# A minibinder against a GmrSD C-terminal domain protein

An arginine projects from a short helix on the target, a GmrSD restriction endonucleases C-terminal domain-containing protein, and meets both helices of a 64-residue minibinder.

Target sequence: MRPRFALPLAASLLTLTVAAGCDVSVTDNGSPSGTDPGTSSTTGTGTGSASDAKAQLTKLTVAKAGSMSGYSREKFPHWRSTGNNCDVRDSVLKRDGTKVKFSGCNVVAGTWTSLYDGVKITDPAKVDIDHMVPLANAWRSGAGKWTTDKREDFANDLDDPQLVAVSASSNRSKGDQDPSTWKPKATSSWCSYAKDWIAVKAHWKLSVTSAERDALNDMLEKC

Starting binder: MKRLLNEDDPEEVAMFEEFVSEYDPEGGDATLEEVDEEYKAFKKYLKKKAKTDPKYAKQLKKIK

Predicted structure:
């Protein structure tokens, strides 16, 4: 295992704001316009409700996990450059942080609340950027048959809820596990975690195992 | 799969976060094999620190 140090991040400013709480009038009025406060509008089109996520889940292909033969992290090139020595990692830190400070486009300070365990992190070098659906999970769920270009798009996906700023300890505990063997420690995050996992799998047309599907259904009960 | 990091032990988590800042295994998405290798490296880190600080020796006893 090669040692690698996080270099100081040079910054670019992206204020990530989750606007909730102030809009009490958007609670259900009998229209399909009901509002779930669990989803940020910063990326992707994910579902707004548990019933929408359950519907997406029923449309996913259920299959046994495929072979890990041929997998390596390098089959999913990341992080894609965004210019000026910045990359997709900087974009996520900027998007997900509060009171973010920059040197150029690199993030050099801020606060991140880890979705998986609720821990507040104030050193950007200590934040992991997690793939909601891990790269190895994607491989055994269908991505092994993709081109490298499609796998790169998956690994750098800023449009779906695929990239998440979290604590290193929770991320390294998760590894490549699906919800049948690992769930975030913060049970308050189970609803959004399941919705995001399903949204990513649905967009990329990746399969789920039956145990994975059952665990996702259970987690949606927290919505 | 065998999970070795105890997320419910705040001392283990704090020491692991300290270790990760010195050990950078290309981010998350670790396979089972990589998780096992990282945890072995973490135990080596604790052994090294235990030579001069007994709190790491105490932690090592908890995780064997």
């Amino acid at each position: 295992m090669r040692p690698r140090f996080a270099l100081p991040l040079a910054a670019s400013l992206l204020t990530l704001t989750v606007a909730a709480g102030c809009d009490v009038s958007v609670t259900d009025n009998g229209s399909p316009s009901g509002t779930d406060p669990g989803t940020s509008s910063t990326t992707g089109t994910g579902t707004g409700s548990a019933s929408d996520a359950k519907a997406q889940l029923t449309k996913l292909t259920v299959a046994k996990a495929g072979s890990m033969s041929g997998y390596s992290r390098e089959k999913f090139p990341h992080w894609r450059s965004t210019g000026n020595n910045c990359d997709v990692r900087d974009s996520v830190l900027k998007r997900d942080g509060t009171k973010v400070k920059f040197s150029g486009c690199n993030v050099v300070a801020g606060t991140w609340t880890s979705l998986y365990d609720g821990v507040k992190i104030t050193d950007p070098a200590k934040v992991d950027i997690d793939h909601m659906v891990p790269l190895a999970n994607a491989w055994r769920s269908g991505a092994g048959k993709w081109t490298t270009d499609k796998r790169e798009d998956f690994a750098n996906d800023l449009d779906d809820p695929q990239l998440v700023a979290v604590s290193a300890s929770s991320n390294r505990s998760k590894g490549d596990q699906d919800p049948s063997t690992w769930k975030p420690k913060a049970t308050s995050s189970w609803c959004s975690y399941a919705k995001d996992w399903i949204a990513v799998k649905a967009h990329w047309k990746l399969s789920v195992t039956s145990a994975e599907r059952d665990a996702l259904n259970d987690m949606l009960e927290k919505c | 799969m065998k999970r070795l990091l105890n997320e419910d032990d705040p001392e283990e988590v704090a020491m692991f976060e300290e270790f990760v800042s010195e050990y950078d295994p290309e981010g998350g998405d670790a396979t089972l094999e990589e998780v096992d290798e990282e945890y072995k490296a973490f135990k080596k880190y604790l052994k090294k620190k235990a030579k001069t600080d007994p709190k790491y020796a105490k932690q090592l006893k908890k995780i064997k």

All structures and effects described here are predictions from a model, with no experimental test behind them.

That arginine is target R172. Binder F16 and V20 rest against it, and E38 forms a salt bridge with it. The binder's N-terminal loop runs past target S169, S173 and K185, while its central loop, between the helices, reaches target R73, H131 and D176. Each mutant is built on and compared with the current lead, initially the starting binder. Mutations always refer to the binder.

## The arginine and the N-terminal loop

The G27K/E38K mutant ranks far worse. It cannot be placed on the target with confidence, so there are no new contacts to read. E38K replaces the acidic partner of target R172 with a positive charge, and G27K adds another nearby. Repulsion is plausible, though neither mutation is tested alone.

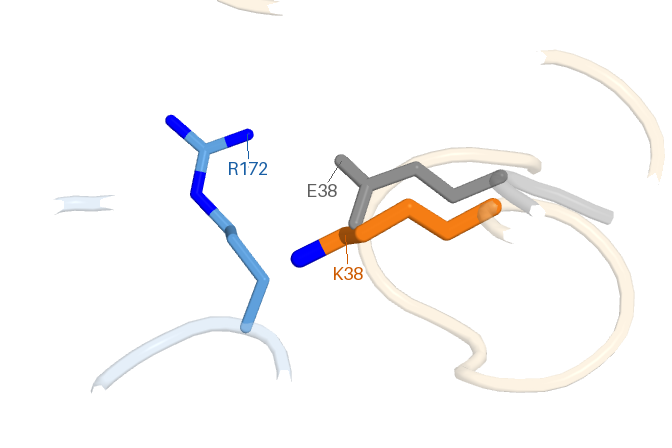
E38K beside target R172, with the mutant laid onto the earlier pose, the old side chain gray, the new one orange and the target blue. These views use one predicted model apiece and draw its polar contacts as dashes; the text goes by what most predictions agree on, which may be fewer bonds.

E7R with D24E leaves the ranking about the same. R7 gives up the glutamate's hydrogen bonds to target S173 and W182, but lies against both and bonds to the K183 backbone. E24 finds the backbone of target R2, while binder V20 leaves R172 as the pose shifts. Gains and losses may cancel, and neither mutation is kept.

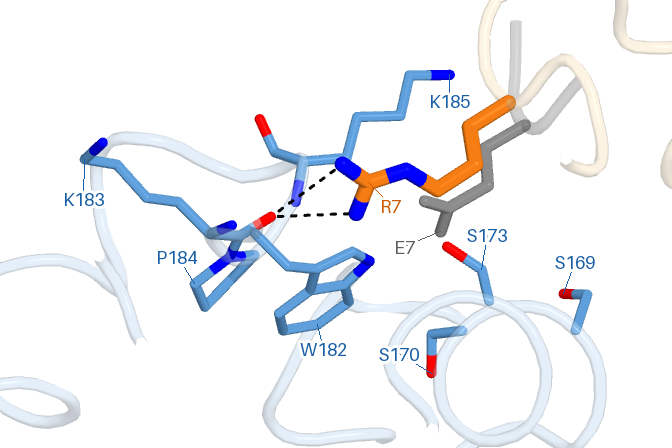
E7R among target S173, W182, K183 and K185.

With L5I, E7I and E26G, the binder is predicted to bind far better, and this becomes the current lead. I5 touches target S173 as well as S169. I7 trades side-chain hydrogen bonds for packing against target K185, keeping its backbone bond there. G26 makes a main-chain hydrogen bond to target A125, where the glutamate had no stable partner.

In the shifted pose, binder D24 gains a salt bridge to target R172, and the G27 backbone bonds to target D128. Glycine's flexibility may let the loop settle closer, but the three mutations share the credit.

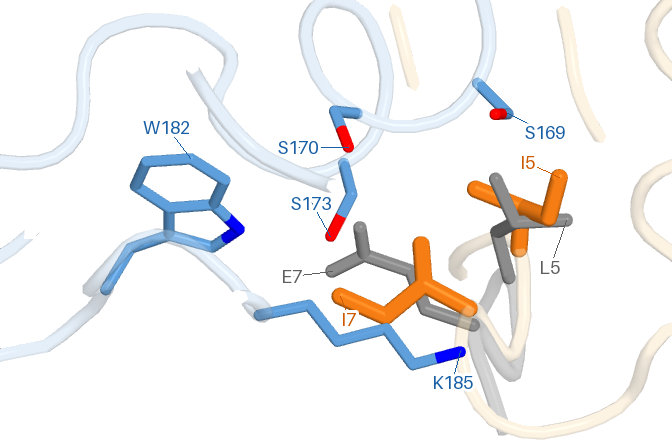
E7I and L5I near target S169, S173, W182 and K185.

Combining I7K and D8N ranks far worse. K7 forms a salt bridge with target D117 but abandons K185, and N8 holds nothing steadily. The binder moves, with I5 losing target S173 and F16 losing S169. The new ion pair apparently cannot repay the lost packing.

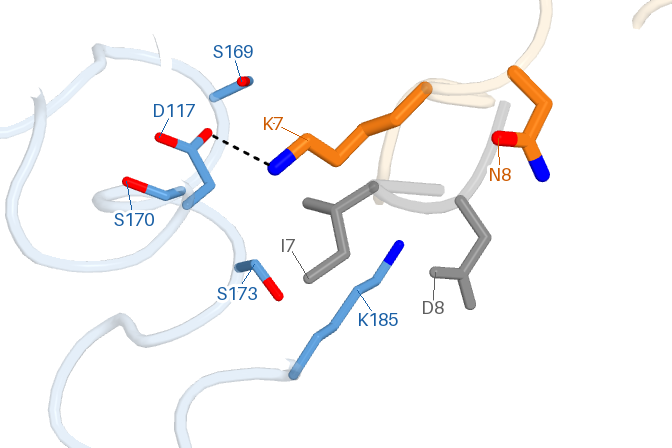
I7K and D8N with target D117, S173 and K185.

The D24L/E38D mutant is predicted to bind far worse. Both salt bridges to target R172 disappear. L24 retains the backbone bond and leans on target P3 and F5, while D38 only grazes the arginine. Aspartate preserves the charge but is one methylene shorter, so reach may matter too.

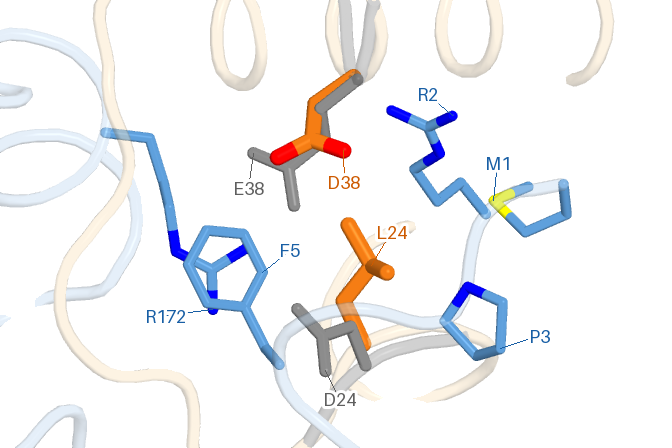
D24L and E38D around target P3, F5 and R172.

## The central loop and its flanks

A30P together with L32G ranks far worse. Both original residues hydrogen-bond through their backbones to target D176, and both bonds go, along with L32's packing on Q177. The pose shifts, and binder G27 releases target D128. Proline has no amide hydrogen to donate, and glycine tends to loosen a helix, so either could contribute.

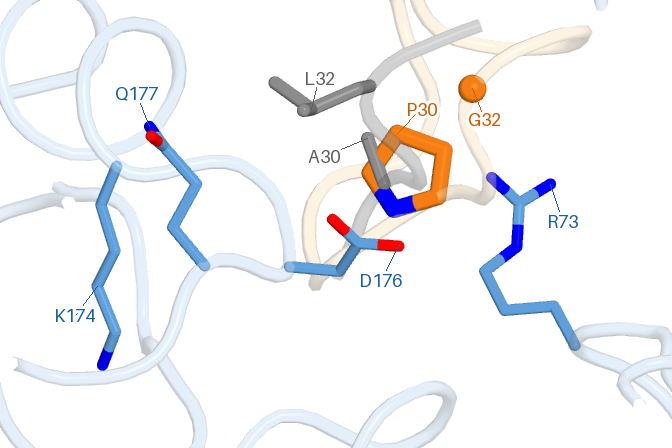
A30P and L32G near target R73, D176 and Q177.

Predicted binding is better with S21V and A30L, and both are carried forward. V21 extends the serine's contact with target K126 to A125, and binder E17 moves its packing from target A168 to K126. L30 simply preserves the backbone bond to target D176. Valine plausibly suits the alanine methyl and the lysine's aliphatic stem, although its effect is not isolated.

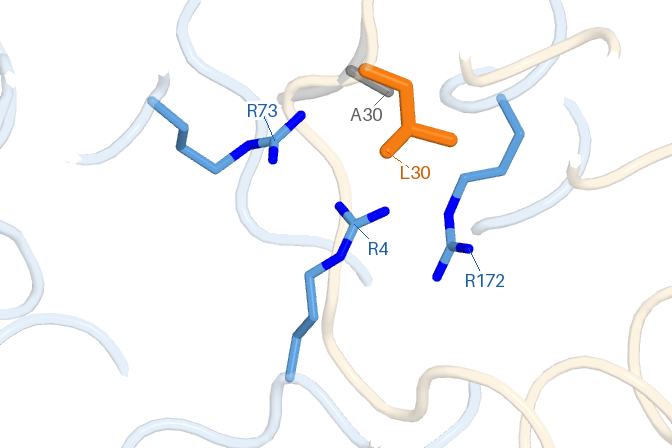
A30L with target R4, R73 and R172.

The I7E/G26P mutant ranks worse. E7 recovers its hydrogen bond to target S173 at the expense of the K185 contacts, and P26 loses the backbone bond to target A125. Binder I5 and V20 also shed packing. Proline's ring may prevent the conformation that glycine adopts here.

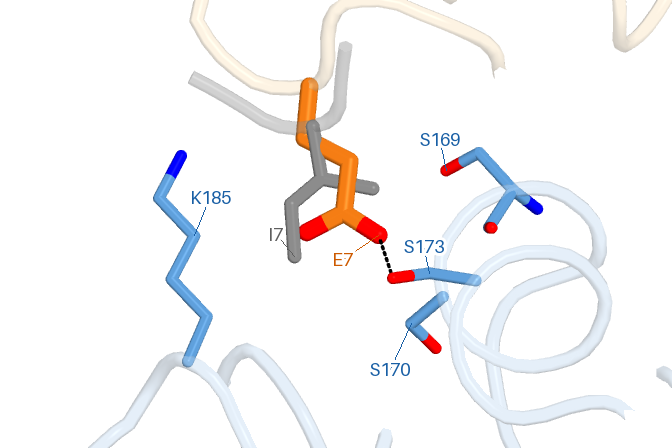
I7E beside target S169, S173 and K185.

Introducing L4F and D29E makes little difference to the ranking, so the current lead stays. L4 only brushes the target, and F4 finds no lasting contact. E29 keeps the aspartate's interactions with target R73, H131 and L135 and adds to them, but still sits near the like-charged D130. Elsewhere, binder I5 loses target S173 and L32 loses its bond to D176, perhaps offsetting any gain.

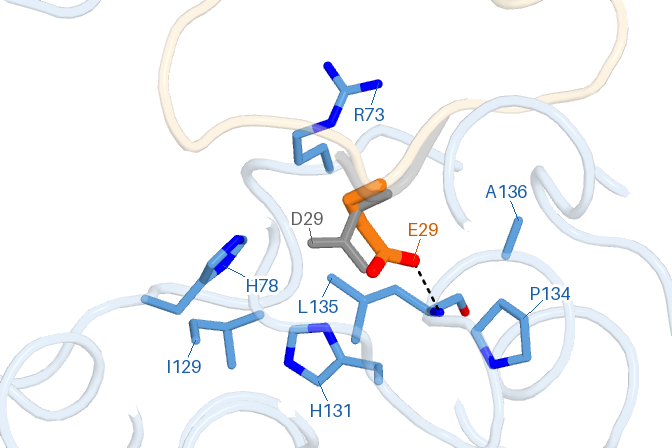
D29E among target R73, H78, H131 and L135.

G26L plus G27E is predicted to bind far worse. E27 looks well accommodated, with a salt bridge to target R89, a hydrogen bond to W79 and packing against I129. Yet the glycines' backbone bonds to target A125 and D128 vanish, as does that from binder D24 to R172. This suggests that the close main-chain fit is worth more than the new side-chain contacts.

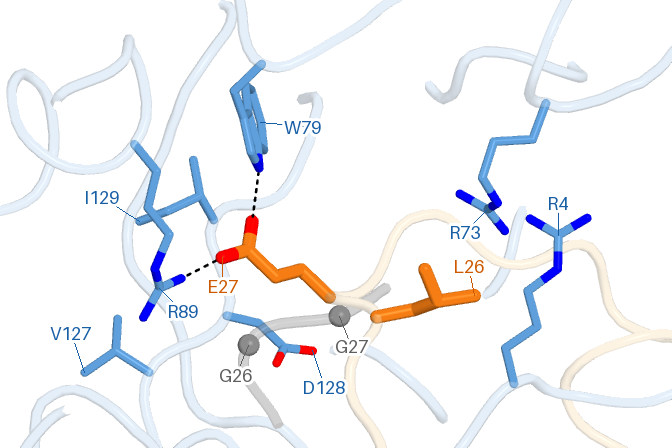
G27E and G26L with target W79, R89, D128 and I129.

The triple mutant P25E/D29S/E38F ranks far worse. E25 loses the proline's packing on target A125, and neighbouring G26 loses its bond there. S29 removes the like charge near target D130 but also the hydrogen bond to H131. F38 still lies against target R172, without a salt bridge. Any of these losses could be responsible.

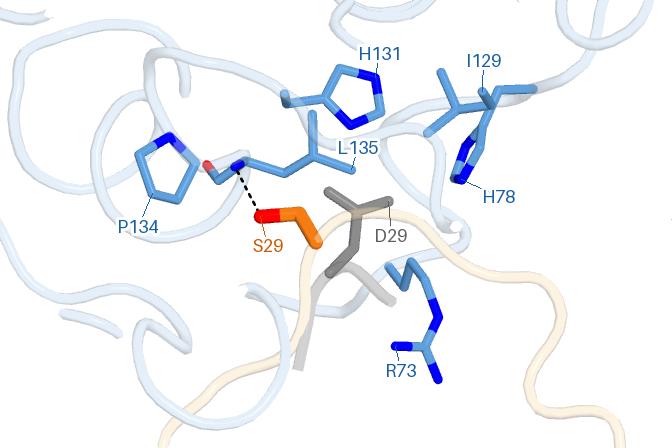
D29S near target R73, H131 and L135.

With G28Y and T31V, predicted binding is far worse, and no reliable pose emerges. G28 makes only glancing contact with target R73, D128, N171 and R172, but those surroundings may leave no room for tyrosine. T31 lightly touches target Y71, A136 and D176, and the cost of losing its hydroxyl cannot be separated out.

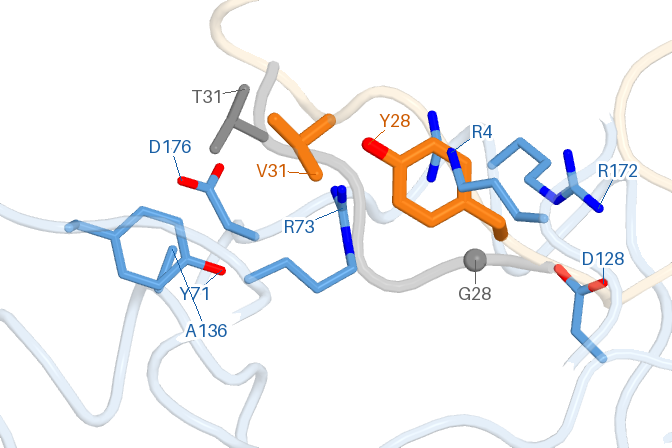
G28Y and T31V laid onto the earlier pose, with target Y71, R73, D128, R172 and D176.

## The helix ends and the loop between them

The L4I/L32M mutant ranks better and becomes the current lead. I4 remains peripheral. M32 keeps the leucine's backbone bond to target D176 and its packing on Q177 while also reaching G175, and binder T31 settles against target Y71. Flexible, unbranched methionine may follow this target loop more closely, though L4I could contribute.

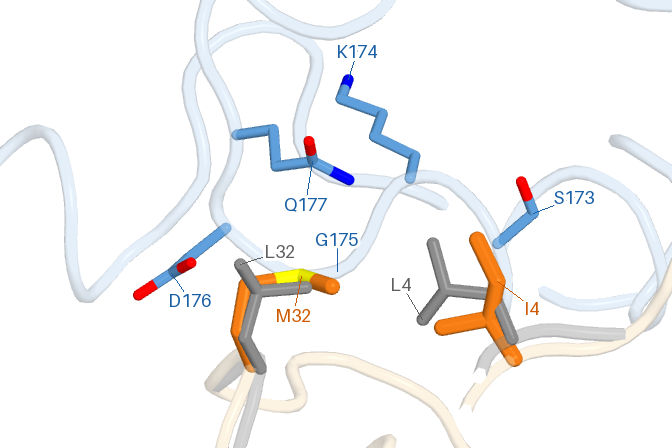
L32M and L4I along target S173, G175, D176 and Q177.

Pairing V21N with G27E gives a mutant predicted to bind worse. N21 holds target K126 but loses A125, and binder E17 slips off K126. The backbone of E27 bonds to target R172 instead of D128, which G26 picks up. The loop thus finds substitute bonds, but its rearrangement or the reduced packing seems to carry a cost.

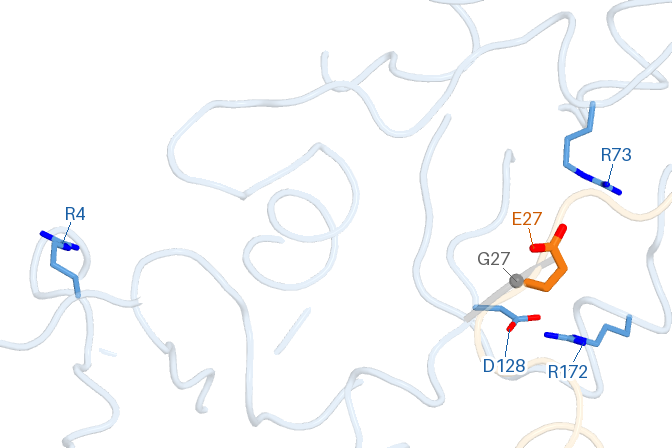
G27E with target R73, D128 and R172.

G26E and M32L, both returns to starting residues, together rank worse. E26 touches target R89 but loses the backbone bond to A125, and binder G27 lets go of target D128. L32 keeps only target Q177, dropping G175 and D176. These losses fit the earlier readings of both positions without showing which matters more.

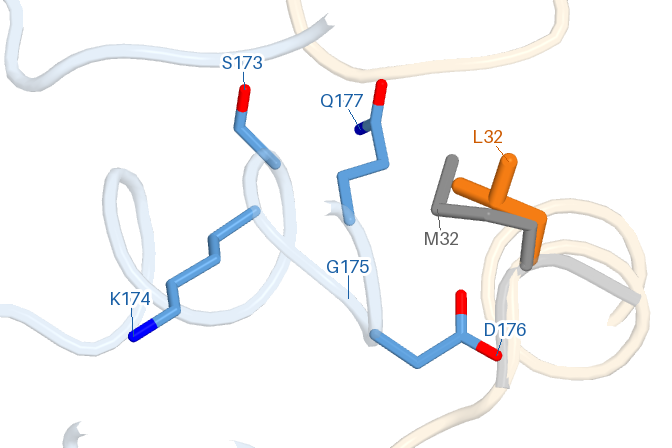
M32L beside target G175, D176 and Q177.

The D24I/D29Y/E38Y mutant is predicted to bind far worse, and its placement is uncertain. It removes both acids paired with target R172 and puts a bulky ring where D29 hydrogen-bonds to target H78 and H131. Lost charge pairing and crowding are reasonable guesses, with no dependable structure to check them against.

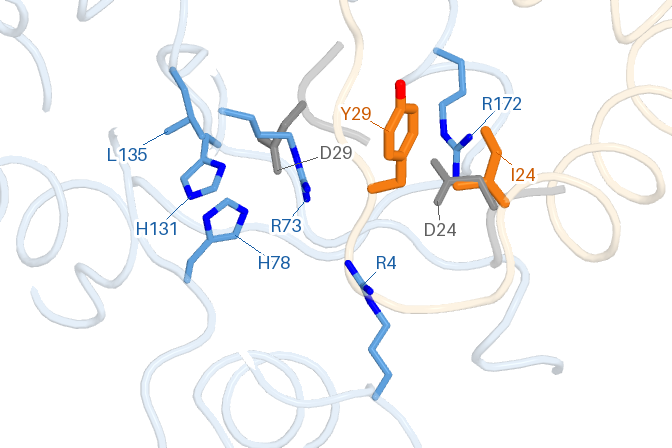
D29Y and D24I laid onto the earlier pose, near target H78, H131, L135 and R172.

## The whole interface

The best design carries L4I, L5I, E7I, S21V, E26G, A30L and L32M. It ranks far better than the start, and its interface is predicted with confidence.

Final binder: MKRIINIDDPEEVAMFEEFVVEYDPGGGDLTMEEVDEEYKAFKKYLKKKAKTDPKYAKQLKKIK

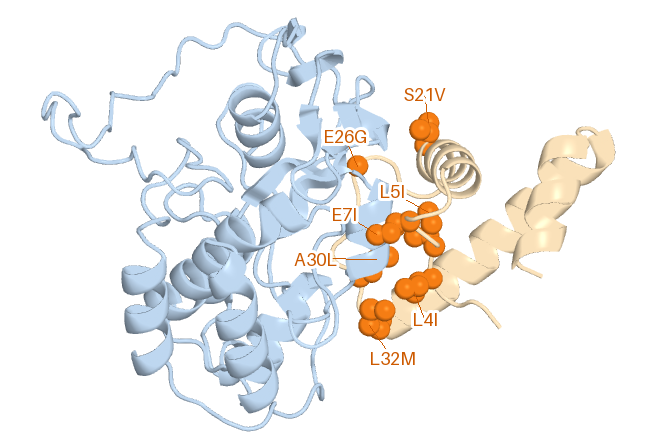
The final complex, with the target pale blue, the binder pale orange and side chains that differ from the start as orange spheres.

The predictions favor surrounding target R172 with the binder acids D24 and E38 and the nonpolar F16 and V20. Every mutant that alters E38 ranks far worse, although each carries other mutations too.

In the central loop, they favor P25 followed by glycines at 26 to 28, letting the backbone bond to target A125 and D128. Position 29 accepts either acid beside target H131, and the backbones at 30 and 32 should remain available to target D176.

Around this core, moderately sized hydrophobic side chains fare best: I5 against target S169 and S173, I7 against K185, V21 against A125 and K126, and M32 against G175 and Q177. Binder E17 adds hydrogen bonds to target S169. The predictions argue against positive charge near R172, bulk in the glycine run, proline at 26 or 30, and new salt bridges gained at the expense of backbone hydrogen bonds.